# Reading a minibinder's interface with ParE, mutation by mutation

The target is plasmid stabilization system protein ParE from Flavobacterium: MEKRIVYTPSFENYLIDLITILFFEEYFSYIENAEKYVIALRDEIEKYIDVRQHYKTPKFLSQYGSYFIVVSLNNKTSWYVFFDQRDQRYLVQYITNNHMEEANSLTLS

The starting binder has 76 residues: SEGLSPAGKNALREIQEEFREMREAGAKDFVNIYIYLLKQLEKKAKENGLSEQDVKIILKTLKDDDHEYVRISKAQ

Predicted starting complex, target first:
């Protein structure tokens, strides 16, 4: 059964902001590099949202969905992607990374 | 538009016109839309010799415009 993924405004705006940061803050010198990173991140989410371990979202983040997955594009940054699921439909509501204070409780053994 | 060179103002106007056309056509892949607008900014910056300051101002404007489009599109 083919999955269906829907993204909230807050998730969409996060990716738009991430592209801006990557382009502007010299992590990537050119828009092509920022594009590659953000598209790869979205592709990774879509590839793994139905196959990776779904972790239960801590209560203080529960506004963003009942579950999260962890995805990585390199060995320095882990992305925590929050969603709700009904059957094969995924509502992806929030994303953060292991460098943010809110993610401190998301570290998994 | 504040602080933009004349070339910067023209570049911004052209990119905003493309964005308007995409919105009127019903485009809703917000991330890909934004990427396209930034590719246009990069192209025009090279073609017209836009300063770093022009690029920064245009980038902020396009980001704000795209955020607004997301908000409006998802409110319905």
């Amino acid at each position: 059964m083919e999955k269906r993924i829907v993204y909230t405004p807050s998730f969409e705006n996060y990716l738009i902001d991430l592209i801006t940061i990557l382009f502007f803050e010299e992590y990537f010198s050119y828009i092509e590099n920022a594009e590659k990173y953000v598209i790869a991140l979205r592709d990774e989410i879509e590839k793994y949202i139905d196959v990776r371990q779904h972790y239960k979202t801590p209560k203080f983040l529960s506004q963003y969905g009942s579950y999260f997955i962890v995805v990585s594009l390199n060995n320095k940054t882990s992305w925590y992607v929050f969603f709700d699921q009904r059957d094969q439909r995924y509502l992806v509501q929030y994303i953060t990374n292991n460098h943010m204070e809110e993610a401190n409780s998301l570290t998994l053994s | 538009s504040e602080g933009l060179s004349p070339a910067g103002k023209n570049a911004l106007r052209e990119i905003q016109e493309e964005f308007r056309e995409m919105r009127e056509a019903g485009a809703k892949d917000f991330v890909n839309i934004y990427i396209y607008l930034l590719k246009q900014l990069e192209k025009k910056a090279k073609e017209n010799g836009l300063s770093e300051q022009d690029v920064k101002i245009i980038l902020k404007t396009l980001k704000d415009d795209d955020h607004e489009y997301v908000r409006i599109s998802k409110a319905q």

The site on ParE is mostly helical. It mixes hydrophobic side chains (I16, I19, F23, F24, I31) with polar and charged ones (N13, D17, T20, E35, R42), and the binder meets it mainly with helices 2 and 3. All structures and outcomes here are computed predictions, unverified by experiment.

Every mutation is in the binder, and each mutant is compared with the reference, the best design so far.

## E42V

Problem: If E42V were made, would binding suffer?

Solution: No, it is predicted to hold steady. On helix 2, E42 rests against target I31, whereas valine meets target F23 and Y27. Binder V55 loses F23, so the changes may cancel. The reference stays.

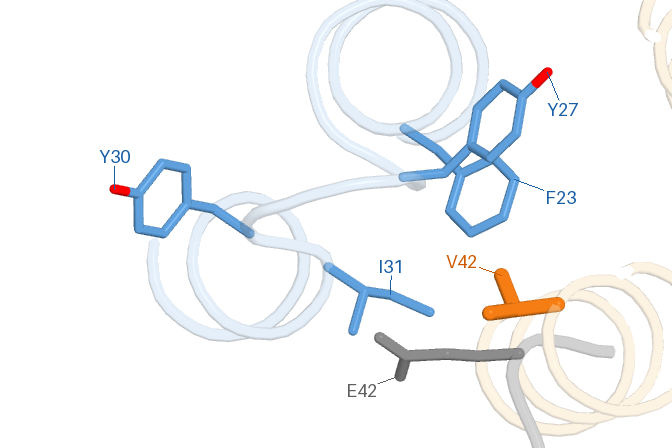
E42V, with the old side chain gray, the new one orange, and target F23, Y27, Y30 and I31 blue. Dashes in these pictures mark polar contacts in a single prediction; the text follows the consensus of the predictions, so the two can differ.

## K39F

Problem: Explain briefly how K39F changes binding.

Solution: It erodes predicted binding. K39, on helix 2, forms a salt bridge with target E35. Phenylalanine cannot pair with that charge, which may be why the mutant has no reliable docked position. Lysine stays.

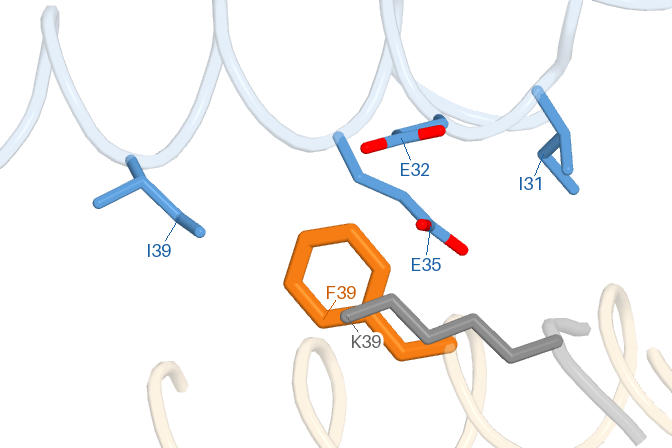
K39F beside target I31, E32, E35 and I39.

## Y34K/K56M

Problem: Does Y34K/K56M improve complementarity at the interface?

Solution: No, modelled binding worsens. Y34, on helix 2, lies against target I16 and I19 and hydrogen-bonds to T20, while K56, on helix 3, touches target F24. The mutant's placement is uncertain, and this pair cannot tell us which mutation is responsible. Neither is kept.

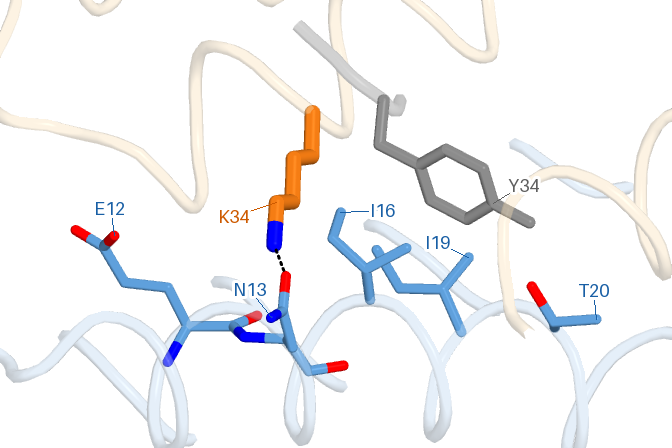
Y34K beside target I16, I19 and T20.

## R71N

Problem: If R71N were made, would binding suffer?

Solution: No, it is predicted to improve greatly. R71, on helix 3, has no lasting target contact, but asparagine hydrogen-bonds to target N13, suggesting that a short amide fits this spot. Binder L38 also gains target F23 and binder K39 gains target I31, although binder V55 loses F23. This becomes the reference.

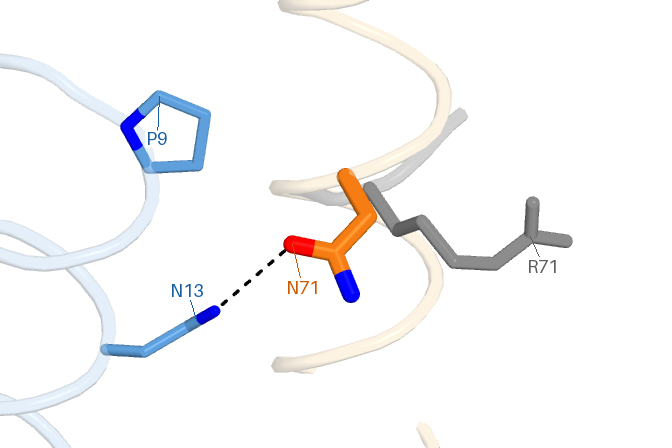
R71N beside target P9 and N13.

## L59V

Problem: Explain briefly how L59V changes binding.

Solution: It leaves predicted binding about as is. From helix 3, L59 spans target T20, F23 and F24. The shorter valine keeps only F24, and binder L38 loses F23. The contacts do not explain why this costs so little. Leucine stays.

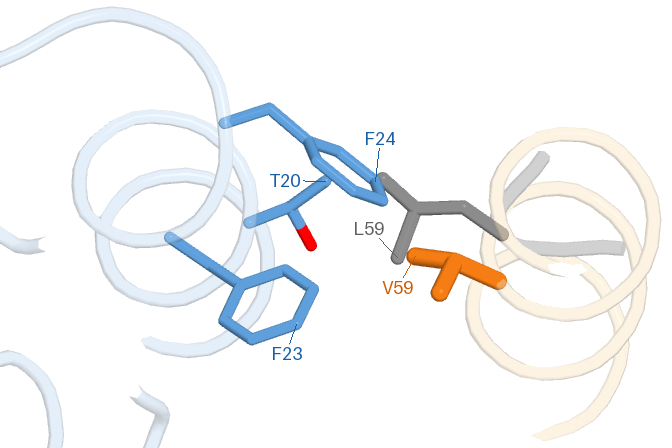
L59V beside target T20, F23 and F24.

## E42Y/K56M

Problem: Does E42Y/K56M improve the fit to the target?

Solution: No, computed binding worsens sharply. E42 grazes target F23, S29 and I31, whereas the bulky tyrosine finds no stable partner. Methionine preserves K56's contact with target F24, and binder V70 loses target E12. The pair is dropped.

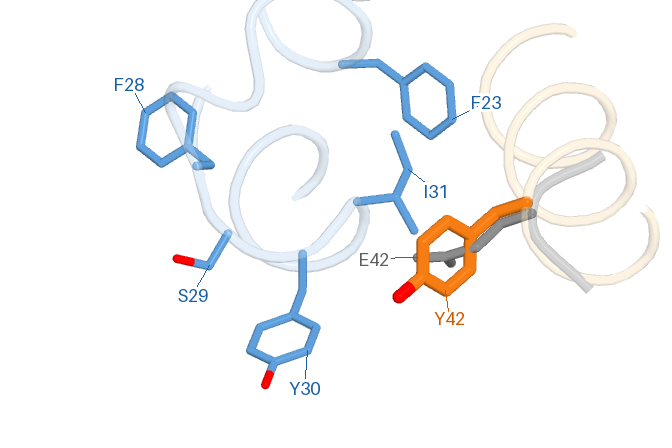
E42Y beside target F23, F28, S29, Y30 and I31.

## K74V

Problem: If K74V were made, would binding suffer?

Solution: No, it is expected to hold steady. Near the end of helix 3, K74 hydrogen-bonds to the backbone of target Y7 and touches T8, P9 and E12. Valine retains only P9, so the other contacts seem dispensable. The reference is unchanged.

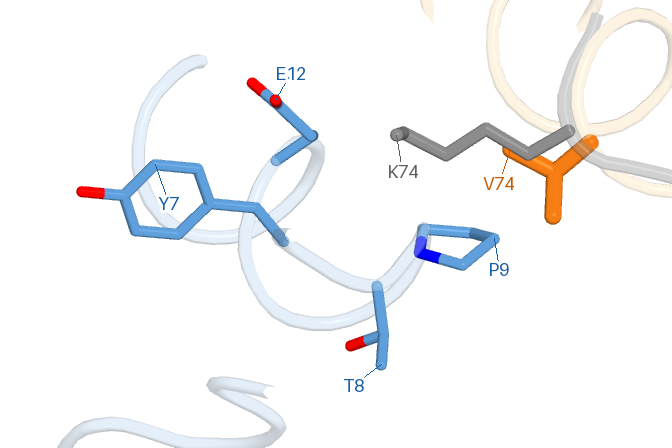
K74V beside target Y7, T8, P9 and E12.

## K56M

Problem: Explain briefly how K56M alone changes binding.

Solution: It leaves modelled binding about the same. Lysine and methionine both lay a long, flexible chain against target F24. That points to tyrosine as the likely cause of the E42Y/K56M loss. Lysine stays.

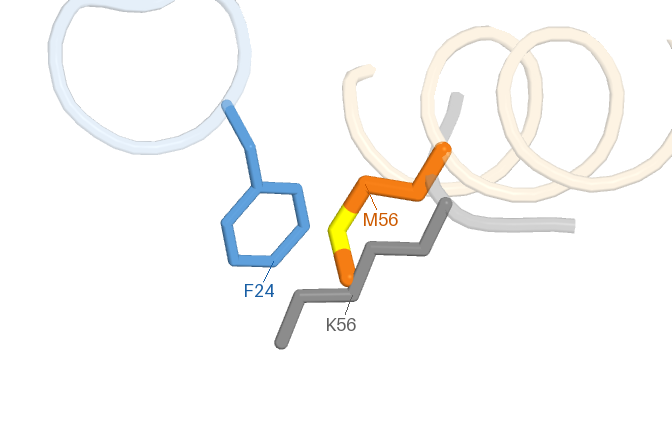
K56M beside target F24.

## K63A

Problem: Does K63A improve complementarity at the interface?

Solution: No, predicted binding is far worse. K63, on helix 3, forms a salt bridge with target D17 and leans on T20. Alanine has neither the charge nor the reach, which may explain why no dependable complex emerges. K63 is retained.

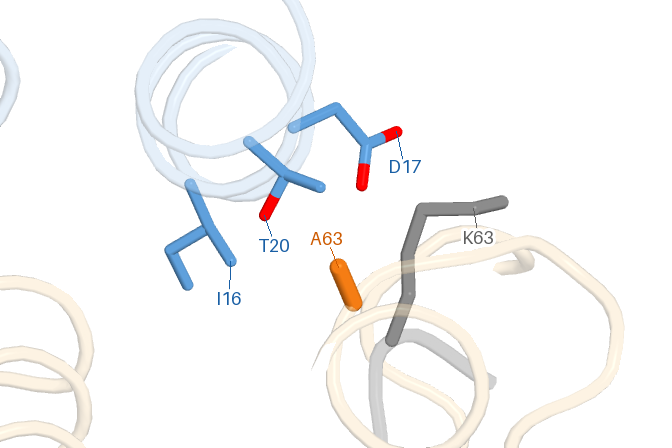
K63A beside target I16, D17 and T20.

## L41G

Problem: If L41G were made, would binding suffer?

Solution: Yes, it is predicted to suffer badly. L41 only brushes target F23, yet with glycine the binder cannot be placed with confidence. Glycine removes hydrophobic bulk and favors flexibility, so it may destabilize helix 2. Leucine stays.

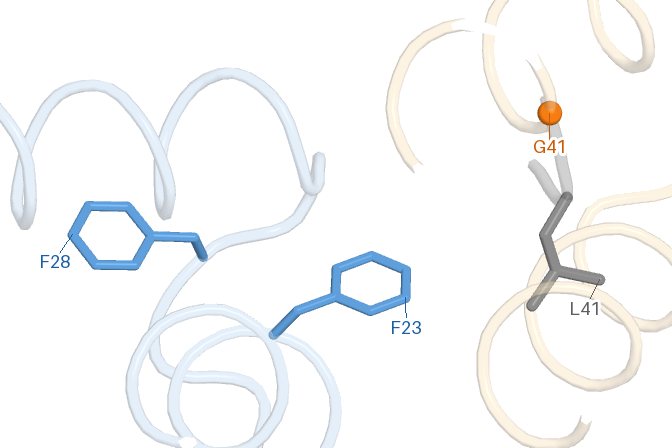
L41G beside target F23 and F28.

## Y34V

Problem: Explain briefly how Y34V changes binding.

Solution: It severely erodes computed binding, leaving no convincing docked position. Valine is hydrophobic, but probably too short to cover target I16 and I19 as the ring does, and it has no hydroxyl for target T20. Tyrosine stays.

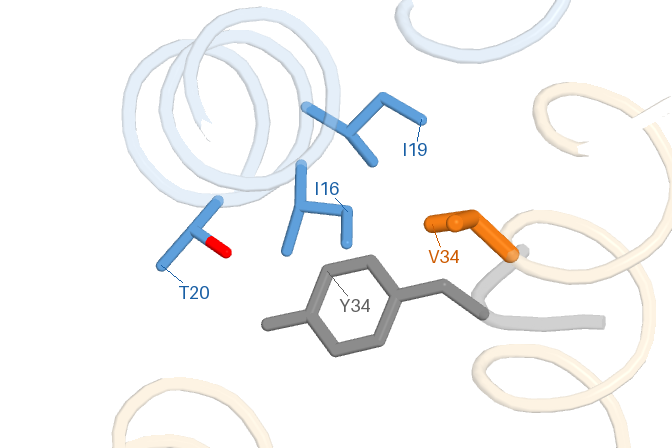
Y34V beside target I16, I19 and T20.

## K60L/D66V

Problem: Does K60L/D66V improve the fit to the target?

Solution: Yes, predicted binding improves. On helix 3, the charged D66 scarcely reaches target I16, while valine settles against it in a hydrophobic pairing. Position 60 makes no lasting contact before or after, and binder K63 loses its salt bridge to target D17. Valine offers a plausible explanation, but neither mutation is tested alone. Both enter the reference.

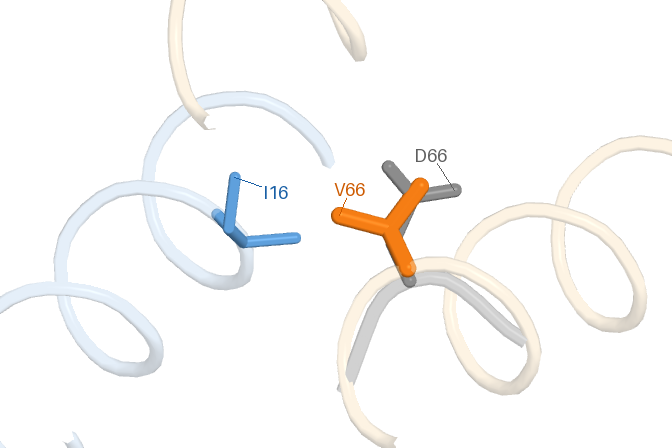
D66V beside target I16.

## V70M

Problem: If V70M were made, would binding suffer?

Solution: Yes, a large loss is predicted. V70, on helix 3, nestles against target P9, E12 and N13, and methionine gives up P9. Binder F30 also loses target E12, binder V66 loses target I16, and binder H67 loses its hydrogen bond to target D17. The longer chain may push its neighbors out of position. Valine stays.

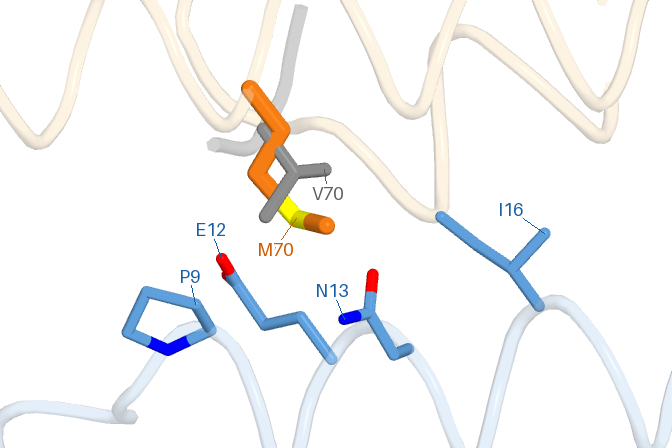
V70M beside target P9, E12, N13 and I16.

## E42Q

Problem: Explain briefly how E42Q changes binding.

Solution: It boosts predicted binding. Glutamate skims target S29, Y30 and I31, and glutamine adds only a light touch on F23, so contacts explain little. Since valine brought no gain on the starting design, the benefit may lie in dropping the charge while keeping a similar polar shape. E42Q joins the reference.

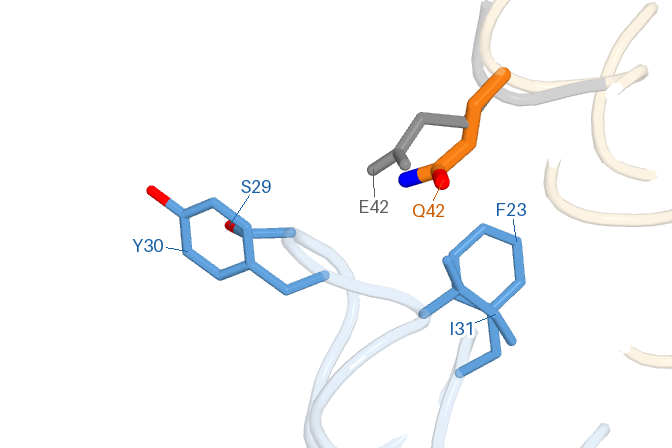
E42Q beside target F23, S29, Y30 and I31.

## Y34K

Problem: Does Y34K alone improve complementarity at the interface?

Solution: No, modelled binding is far worse, and the binder's placement becomes unreliable. A flexible, charged chain seems a poor substitute for a ring that covers target I16 and I19 and presents a hydroxyl to T20. This probably accounts for the Y34K/K56M result too. Tyrosine stays.

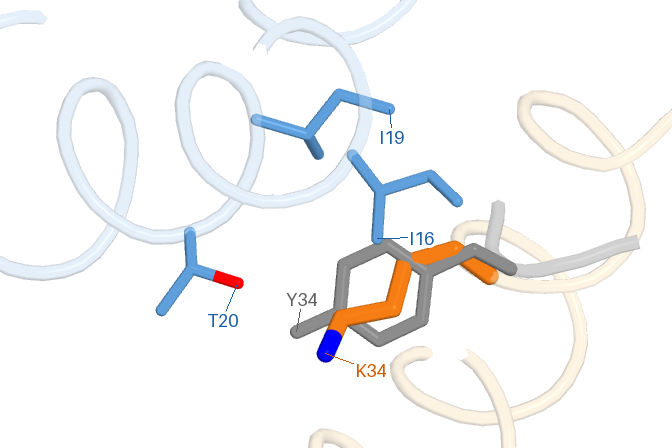
Y34K beside target I16, I19 and T20.

## L38P

Problem: If L38P were made, would binding suffer?

Solution: Yes, it is expected to suffer greatly. L38 sits against target F23 and I31, and proline holds neither. Binder I35 also loses target I19, and binder K39 loses target I31, consistent with proline distorting helix 2. Leucine stays.

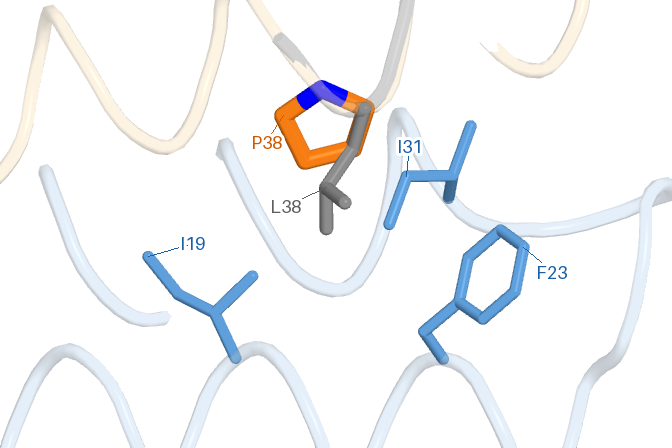
L38P beside target I19, F23 and I31.

## D29W

Problem: Explain briefly how D29W changes binding.

Solution: It strongly erodes predicted binding. D29, in the loop before helix 2, forms a salt bridge with target R42, while tryptophan finds no lasting contact. Binder K39 also loses target I31. New contacts from binder A45 and E52 to target F28 and Y27, respectively, apparently cannot compensate. Aspartate stays.

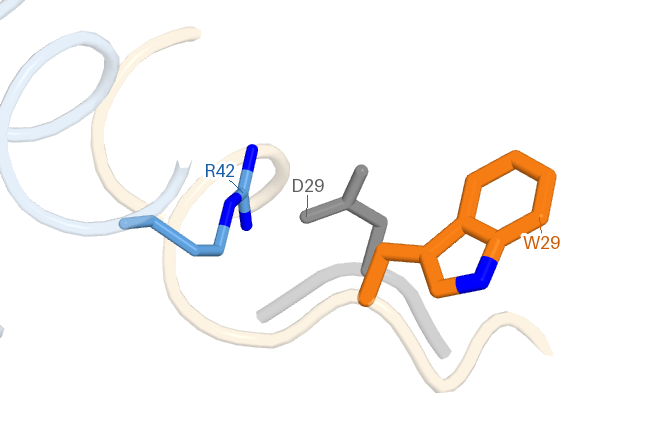
D29W beside target R42.

## Q42P

Problem: Does Q42P improve the fit to the target?

Solution: No, computed binding worsens. Glutamine's light contacts with target F23, S29, Y30 and I31 give way to a faint one with F28. Proline also lacks a backbone hydrogen-bond donor and may strain helix 2. Glutamine stays.

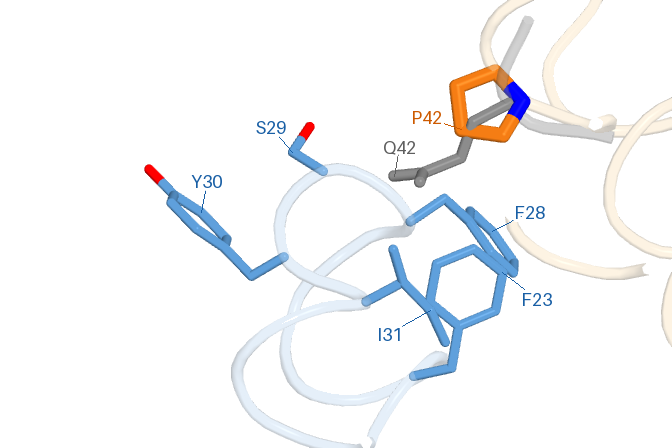
Q42P beside target F23, F28, S29, Y30 and I31.

## E42Q/K60L/D66V/R71N

The best design of the series carries these four mutations and is predicted to bind far better than the start.

Its sequence is: SEGLSPAGKNALREIQEEFREMREAGAKDFVNIYIYLLKQLQKKAKENGLSEQDVKIILLTLKDDVHEYVNISKAQ

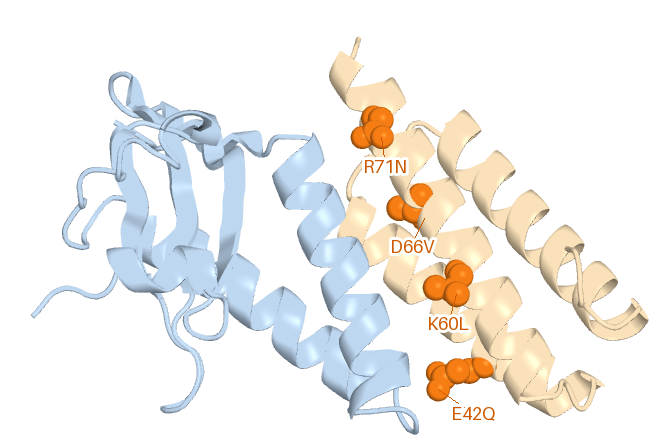
The final complex, with the target pale blue, the binder pale orange and the E42Q/K60L/D66V/R71N side chains as orange spheres.

## What ParE wants from a binder

The predictions favor hydrophobic cover for target I16, I19, F23 and I31. Binder Y34 supplies a ring and a hydrogen bond, L38 supplies aliphatic bulk, and V66, favored together with L60, adds packing. Position 70 does better with compact valine than with methionine.

Around that patch, they favor matched polar partners: binder D29 for target R42, binder K39 for target E35, and binder N71 for target N13. Neutral glutamine is the best residue tried at binder position 42. Lysine beats alanine at 63, although the final design keeps only its contact with target T20. Positions 56, 59 and 74 tolerate the substitutions tried.

The predictions argue against replacing Y34 with valine or lysine, swapping the charges at 29 and 39 for aromatic rings, and probably tyrosine at 42. They also disfavor proline or glycine in helix 2, even where the original residue hardly meets the target.